Target, a transcriptional regulator: MKTPRRQTLENRAARLGLRLSEAGLHVKMEAANNCEAMPRWELSDGKYQDSLCGYATLAEVSEALDHKEIMAEL

Starting binder, an 87-residue minibinder: MSIKDVIKRQLELGQKQSKKAGGKEQSARRIKNEAADMKETLRAKGLMDESDKKLDNQIDKAADEVVEAIKKGKKSAKKAIAKILDA

Predicted structure:
């Protein structure tokens, strides 16, 4: 079951052509290899060459989406 | 909020997030990709065209400064970003 906050952010991402999901194995392995904080979330833009962006919290995802929405509305 | 202010905040966000999640190489790649995406967005909206060589170059240089700040472990690239974009 997804929380309302998560569902809202997934919908915001979808309107921008992005997909919000739990951080996948590749993102987690890269963080582990560099001994860095483990991401819990990722946004994917559907451009397979763009690397997955890892985020620690939904608040960070929301902040990233705020900026992307501003760019889209320019 | 001005176009330059939006660019500054996006690059500053990229550095901030490099400190919390992901590796330095992933963060550097993200910064470069976001800079390219910002330019594509501005061009698509008619806010930047091929005659805007100064702004194009400023975005690239500011992104490079953020990448260097991440690699060197600097606490903030904010002043360097502003110096480049406000020039």
């Amino acid at each position: 079951m997804k929380t309302p906050r998560r569902q809202t952010l997934e919908n915001r991402a979808a309107r921008l052509g992005l997909r919000l999901s739990e951080a996948g194995l590749h993102v987690k392995m890269e963080a582990a290899n560099n001994c860095e904080a483990m991401p819990r979330w990722e946004l994917s833009d559907g451009k397979y060459q763009d690397s997955l962006c890892g985020y620690a919290t939904l608040a960070e995802v929301s902040e990233a989406l705020d900026h992307k929405e501003i760019m889209a509305e320019l | 909020m001005s176009i330059k202010d939006v660019i500054k905040r996006q690059l500053e966000l990229g550095q901030k997030q490099s400190k919390k999640a992901g590796g330095k190489e992933q963060s550097a790649r993200r910064i470069k990709n976001e800079a390219a995406d910002m330019k594509e967005t501005l061009r698509a909206k008619g806010l930047m065209d091929e005659s805007d060589k100064k702004l194009d170059n400023q975005i690239d240089k500011a992104a490079d400064e953020v990448v260097e700040a991440i690699k060197k472990g600097k606490k903030s690239a904010k002043k360097a970003i502003a110096k480049i974009l406000d020039a």

The site on the target combines a helical stretch (E60, E63, A64, H67, I70, M71 and A72) with L74 just beyond it, a loop running from S51 to Y55, and the short segment N34 to E36. All structures and binding outcomes described here come from computation, not measurement. The starting binder cannot be placed on the target with confidence and serves as the first parent sequence. Substitutions are always in the binder, and each mutant is compared with the parent sequence, the best design up to that point.

The double mutant K20M/D37P underperforms in silico. Neither it nor the parent sequence docks reliably, so contacts offer no explanation. K20M removes a charge from binder helix 1 and D37P puts a proline, which tends to disrupt helices, into helix 2, but their effects cannot be separated.

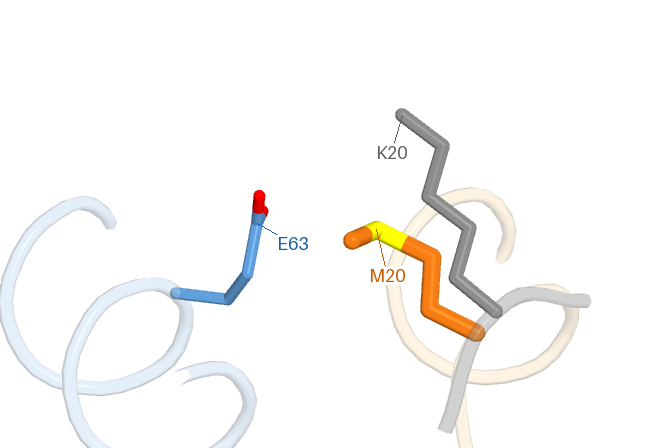
K20M near target E63, with the old binder laid onto the new pose; in the close-ups, old side chains are gray, new ones orange and target residues blue. These views use one predicted model apiece and draw its polar contacts as dashes; the discussion ignores those that don't recur across predictions.

L13K, in helix 1, is predicted to be harmful. A charged side chain replaces a hydrophobic one, and the binder still has no dependable placement from which to read a cause.

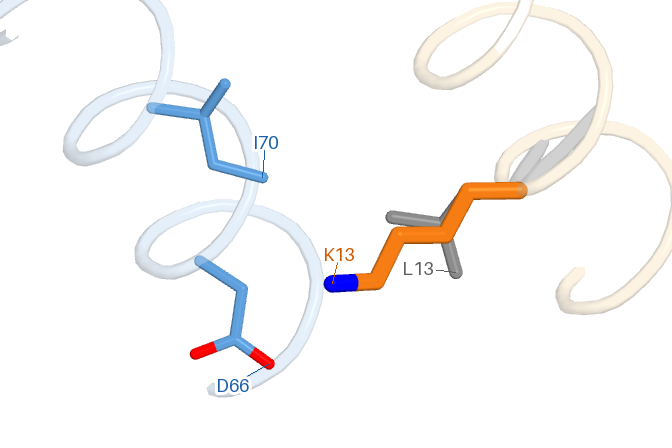
L13K near target D66 and I70, with the old binder laid onto the new pose.

Together, R9F and L13Y are computed to be favorable, and this mutant becomes the parent sequence. A defined complex now appears, with F9 lying against target H67 and I70, and Y13 against target E63, A64 and H67. The aromatic rings sit one turn apart on helix 1 and plausibly form a broad surface for the target helix to rest on. This comparison does not apportion the gain between them.

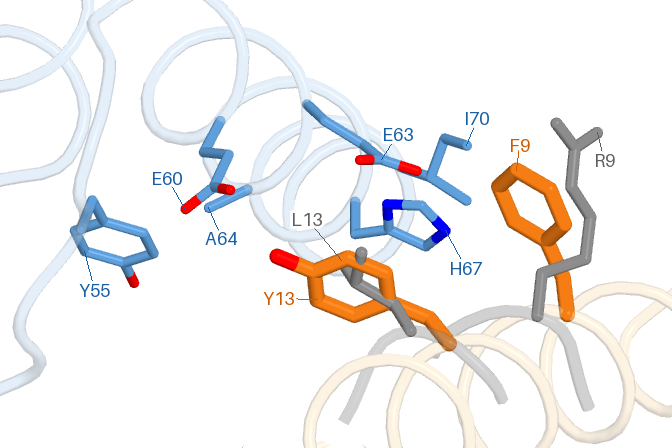
R9F and L13Y with target Y55, E60, E63, A64, H67 and I70.

Q10E is predicted to be severely damaging. In the parent sequence, Q10 of helix 1 hydrogen-bonds to the backbone of target H67 and packs against target H67 and M71; with glutamate, the binder has no reliable position. Glutamate has nearly the same shape but lacks the amide hydrogens, so it probably cannot keep that bond, and it brings negative charge to an already acidic site.

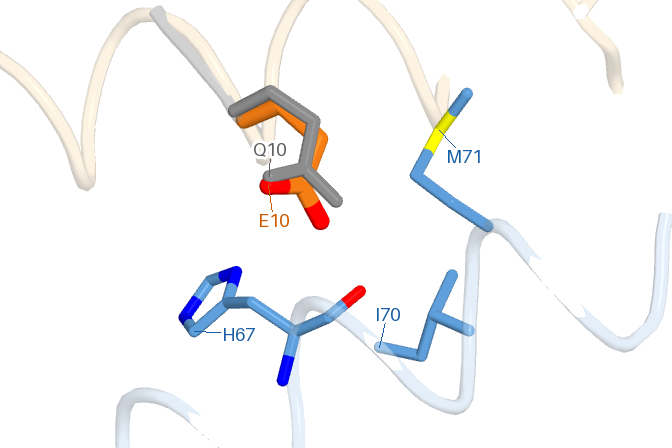
Q10E with target H67, I70 and M71.

The helix 2 substitution R30E comes out far behind in the prediction. R30 has no persistent contact with the target, yet the mutant no longer docks convincingly. Lost contacts do not explain this, although repulsion from nearby target glutamates is a possibility.

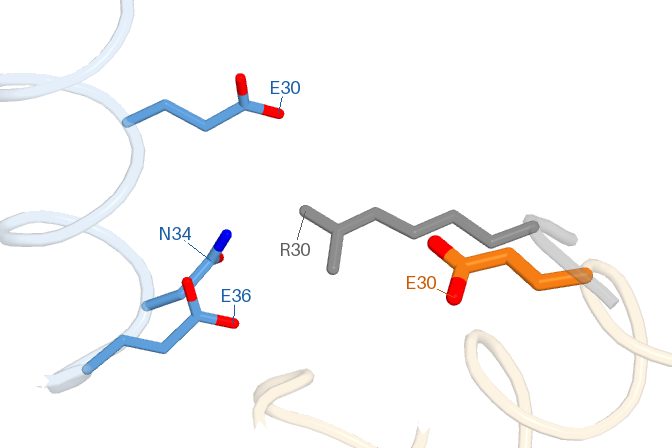
Binder R30E with target E30, N34 and E36.

V6L underperforms by a wide margin in silico. V6, early in helix 1, nestles against target I70 and L74, whereas the leucine mutant has no well-defined binding mode. Both side chains are hydrophobic, which suggests that the space suits compact valine and cannot take the longer one.

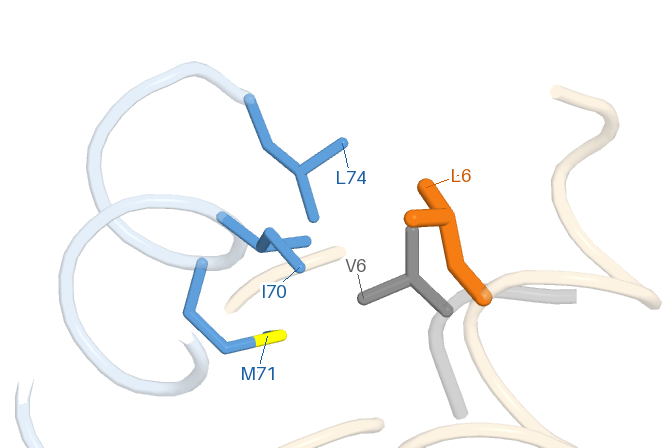
V6L with target I70, M71 and L74.

For K16Q, the computed effect is unfavorable. K16 in helix 1 forms a salt bridge with target E63, while the neutral glutamine finds no lasting partner. The charge pair therefore appears useful, though the binder can still dock without it.

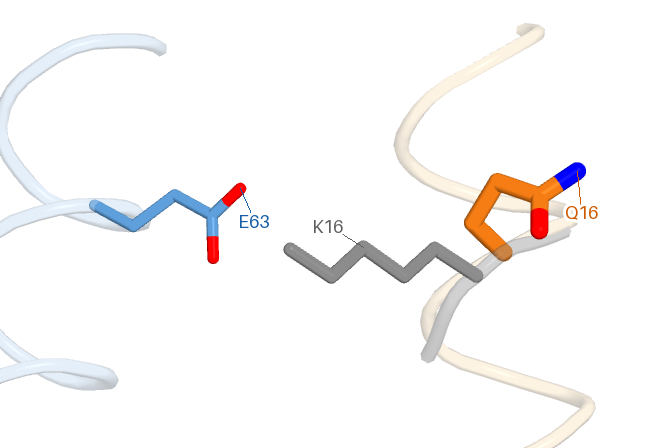
K16Q with target E63.

K45M comes out behind in the prediction. From helix 2, K45 hydrogen-bonds to the backbone of target A72 and packs against target A72 and L74. The mutant binds in a different orientation in the model, with M45 against target H26, M29 and E30. Methionine keeps a long nonpolar chain but has no amino group, so the lysine's hydrogen bond may help to hold the original arrangement.

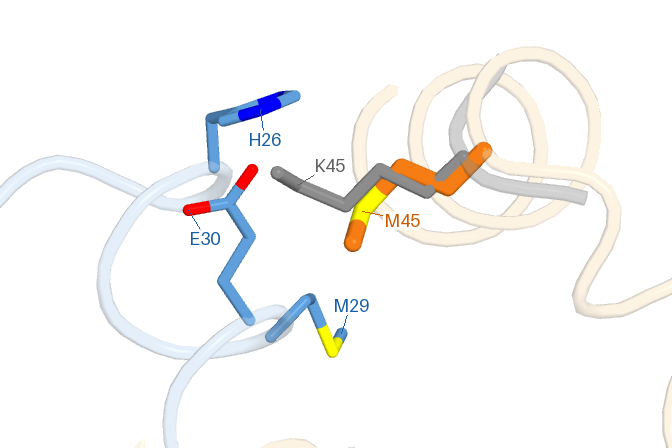
K45M with target H26, M29 and E30, with the old binder laid onto the new pose.

Combining Y13N with L47I is predicted to be very harmful. Y13 covers target E63, A64 and H67, and the loop residue L47 rests on target L74; after the substitutions, no trustworthy complex forms. Asparagine offers much less surface than tyrosine and isoleucine branches closer to the backbone than leucine, so either could be responsible.

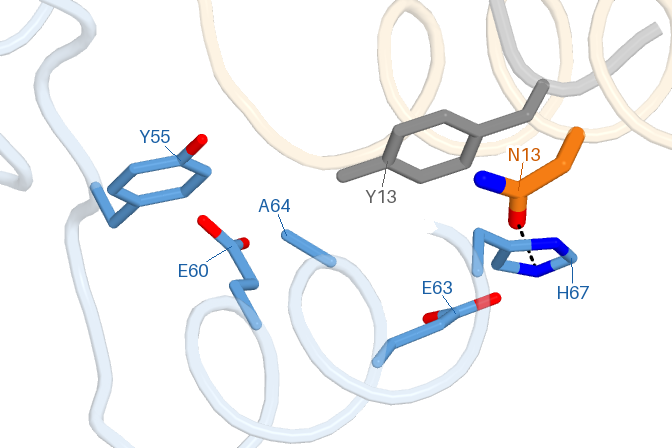
Y13N with target Y55, E60, E63, A64 and H67.

Q17R outperforms the parent sequence in silico and replaces it. Q17, in helix 1, only grazes target Y55. Arginine reaches into the target loop, hydrogen-bonding to S51 and the backbone of G54 and packing against Y55, and it also forms a salt bridge with target E60. Its length and its charged, hydrogen-donating tip seem well matched to this polar patch.

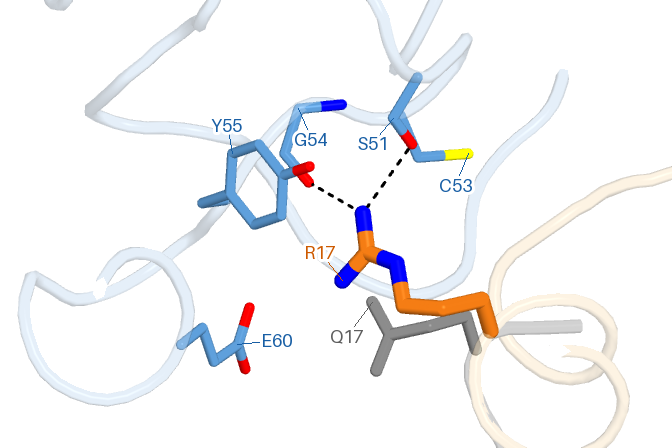
Q17R with target S51, C53, G54, Y55 and E60.

Q10N is computed to be strongly unfavorable. Asparagine keeps the amide but is one carbon shorter; it loses the hydrogen bond to the backbone of target H67 and only brushes target H67 and M71. New packing of binder M1 on target I70 and binder V6 on target M71 does not compensate. Taken with Q10E, this suggests that both the amide and its reach matter.

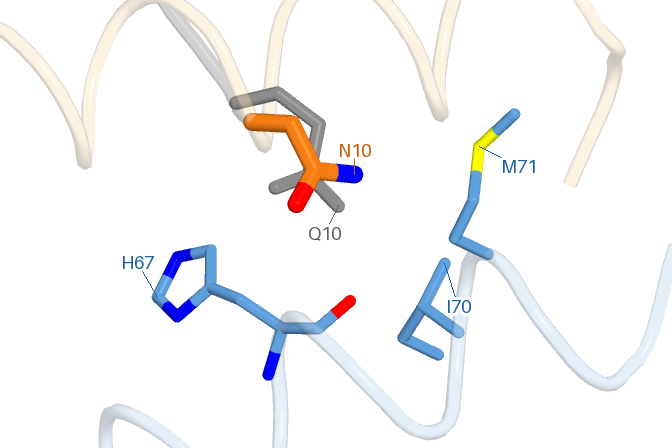
Q10N with target H67, I70 and M71.

The mutant R17D/K20E falls far behind in the prediction. In the parent sequence, R17 engages the target's S51 to Y55 loop, and both R17 and K20 form salt bridges with target E60. K20 also makes a main-chain hydrogen bond with target E36. Reversing both charges leaves no credible docking, probably in part through repulsion from target E60, though neither substitution is tested alone.

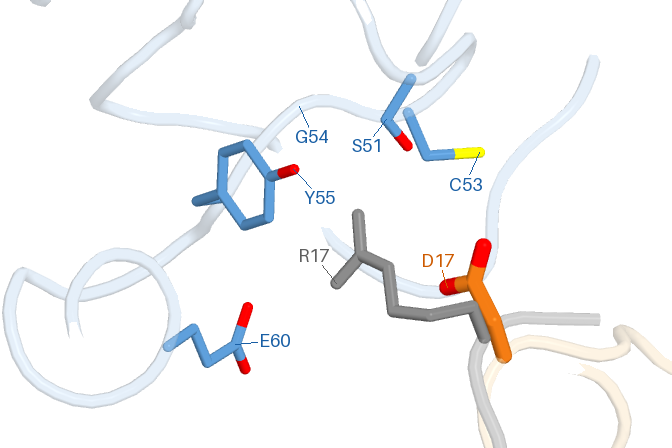
R17D with target S51, C53, G54, Y55 and E60, with the mutant laid onto the earlier design's pose.

Y13F is predicted to be highly damaging. Phenylalanine packs against the same target residues as tyrosine, E63, A64 and H67, but the interface changes elsewhere. The salt bridge from R17 to target E60 is lost, as are the main-chain hydrogen bonds from K20 to target E36 and from G22 to target N34. Binder A21 and Q26 instead touch target E36 and N34, respectively. The tyrosine hydroxyl may help set the binder's position, although no hydrogen bond from it is identified.

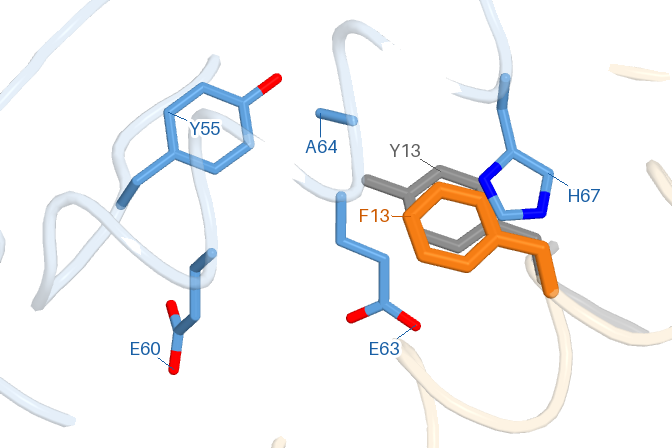
Y13F with target Y55, E60, E63, A64 and H67.

With Y13T, the binder greatly underperforms in silico. The packing against target E63, A64 and H67 gives way to an uncertain placement. Threonine has a hydroxyl, but it is probably too short to fill the ring's space, and it favors helices only weakly.

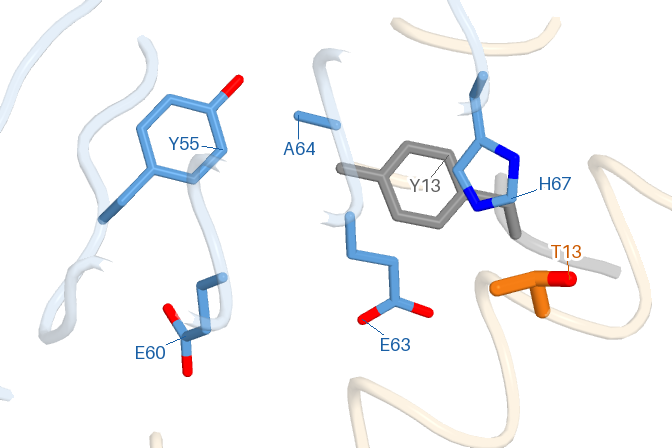
Y13T with target Y55, E60, E63, A64 and H67.

Y13L, a return to the starting residue, is computed to be very unfavorable. Leucine is hydrophobic and suits a helix, yet it does not sustain the docking that tyrosine supports at target E63, A64 and H67. F9 is still present, so it is evidently insufficient without Y13. The results at position 13 point to a need for the ring and its hydroxyl together.

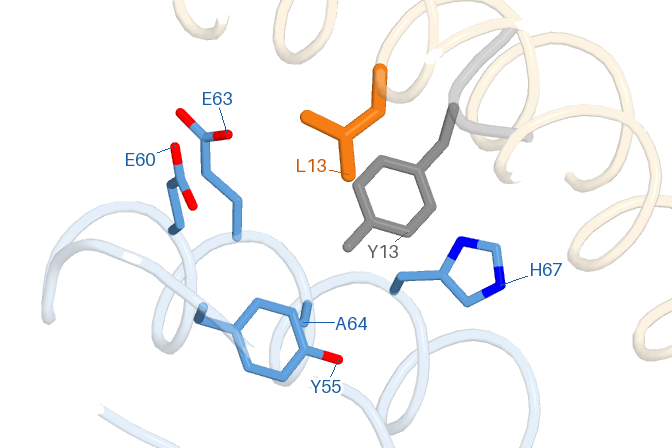
Y13L with target Y55, E60, E63, A64 and H67.

The pair R17T and K45Y is predicted to be severely harmful. R17 binds the target loop and E60, while K45 now hydrogen-bonds to the backbones of both target A72 and L74 and packs against them. Neither replacement carries a positive charge or has the same flexible reach, and the mutant lacks a stable placement. The share of each substitution is unknown.

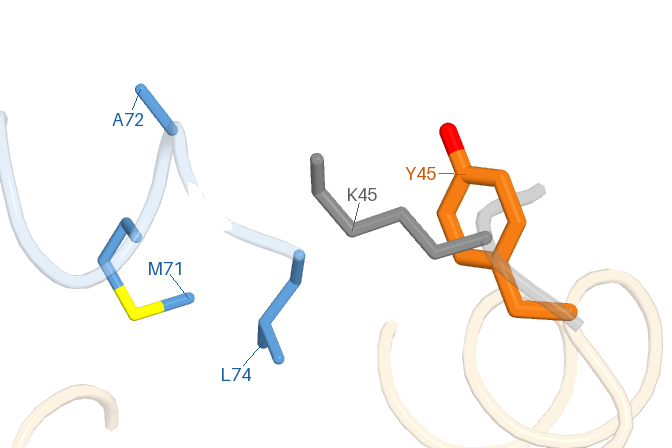
K45Y with target M71, A72 and L74.

V6L combined with A21S comes out a long way behind in the prediction. V6 packs against target I70 and L74, and the loop residue A21 lightly touches target N34 and C53; the mutant cannot be docked with confidence. V6L alone had this effect in an earlier parent sequence, so it may suffice here, and little can be inferred about A21S.

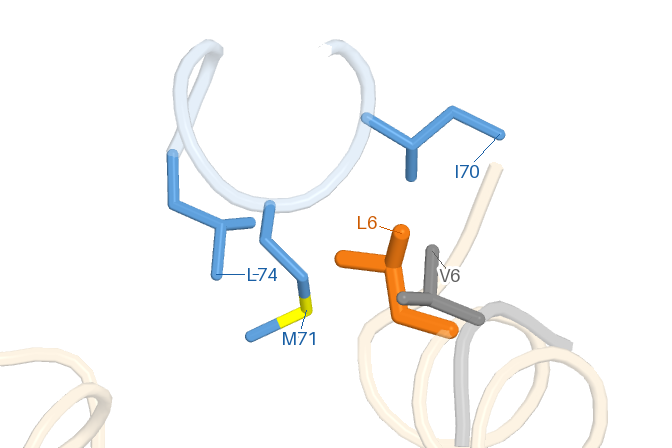
V6L with target I70, M71 and L74.

R30M is predicted to be advantageous and is carried forward. R30 scarcely reaches target L52, whereas methionine packs against it. R17 also shifts its contacts, gaining a hydrogen bond to the backbone of target L52 and giving up its salt bridge with target E60. A flexible nonpolar side chain probably suits the leucine better than a charged one. With the R30E result, this suggests that position 30 needs no positive charge but tolerates an acid poorly.

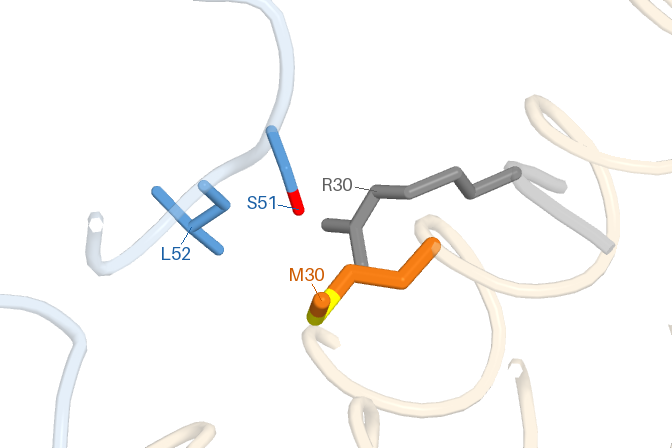
R30M with target S51 and L52.

This last mutant is the best design overall. It carries R9F, L13Y, Q17R and R30M, far outperforms the starting binder in silico, and has a confidently modelled interface.

Final binder: MSIKDVIKFQLEYGQKRSKKAGGKEQSARMIKNEAADMKETLRAKGLMDESDKKLDNQIDKAADEVVEAIKKGKKSAKKAIAKILDA

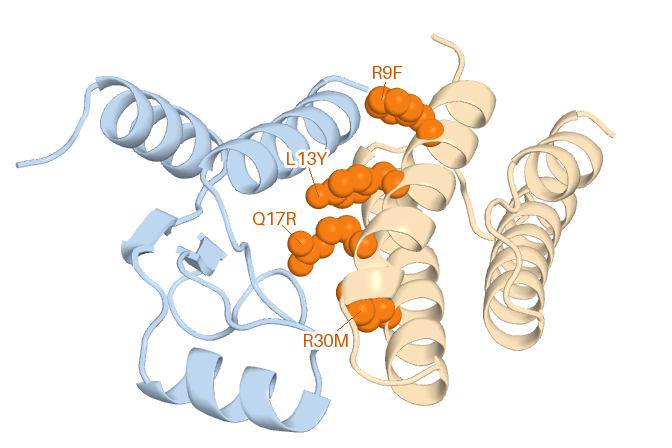
The final complex, with the target in pale blue, the binder in pale orange and side chains that differ from the start as orange spheres.

The predictions favor a binder whose first helix carries most of the interface. Against the target helix, they favor a compact valine at position 6 for target I70 and L74, an aromatic ring at 9 for target H67 and I70, a glutamine at 10 that reaches the backbone of target H67, and specifically tyrosine at 13 over target E63, A64 and H67. Further along, long basic side chains suit the site: K16 pairs with target E63, K20 with target E60, and R17 hydrogen-bonds into the target's S51 to Y55 loop. The main chain of K20 and G22 bonds to target E36 and N34.

Helix 2 and the following loop add nonpolar packing, with M30 on target L52, M38 and T41 on target M71, and L47 on target L74, while K45 holds the backbone of target A72 and L74. The predictions argue against acidic residues facing this site, a longer side chain at position 6, a shorter one at 10, loss of the lysines at 16 or 45, and replacement of Y13, even by phenylalanine.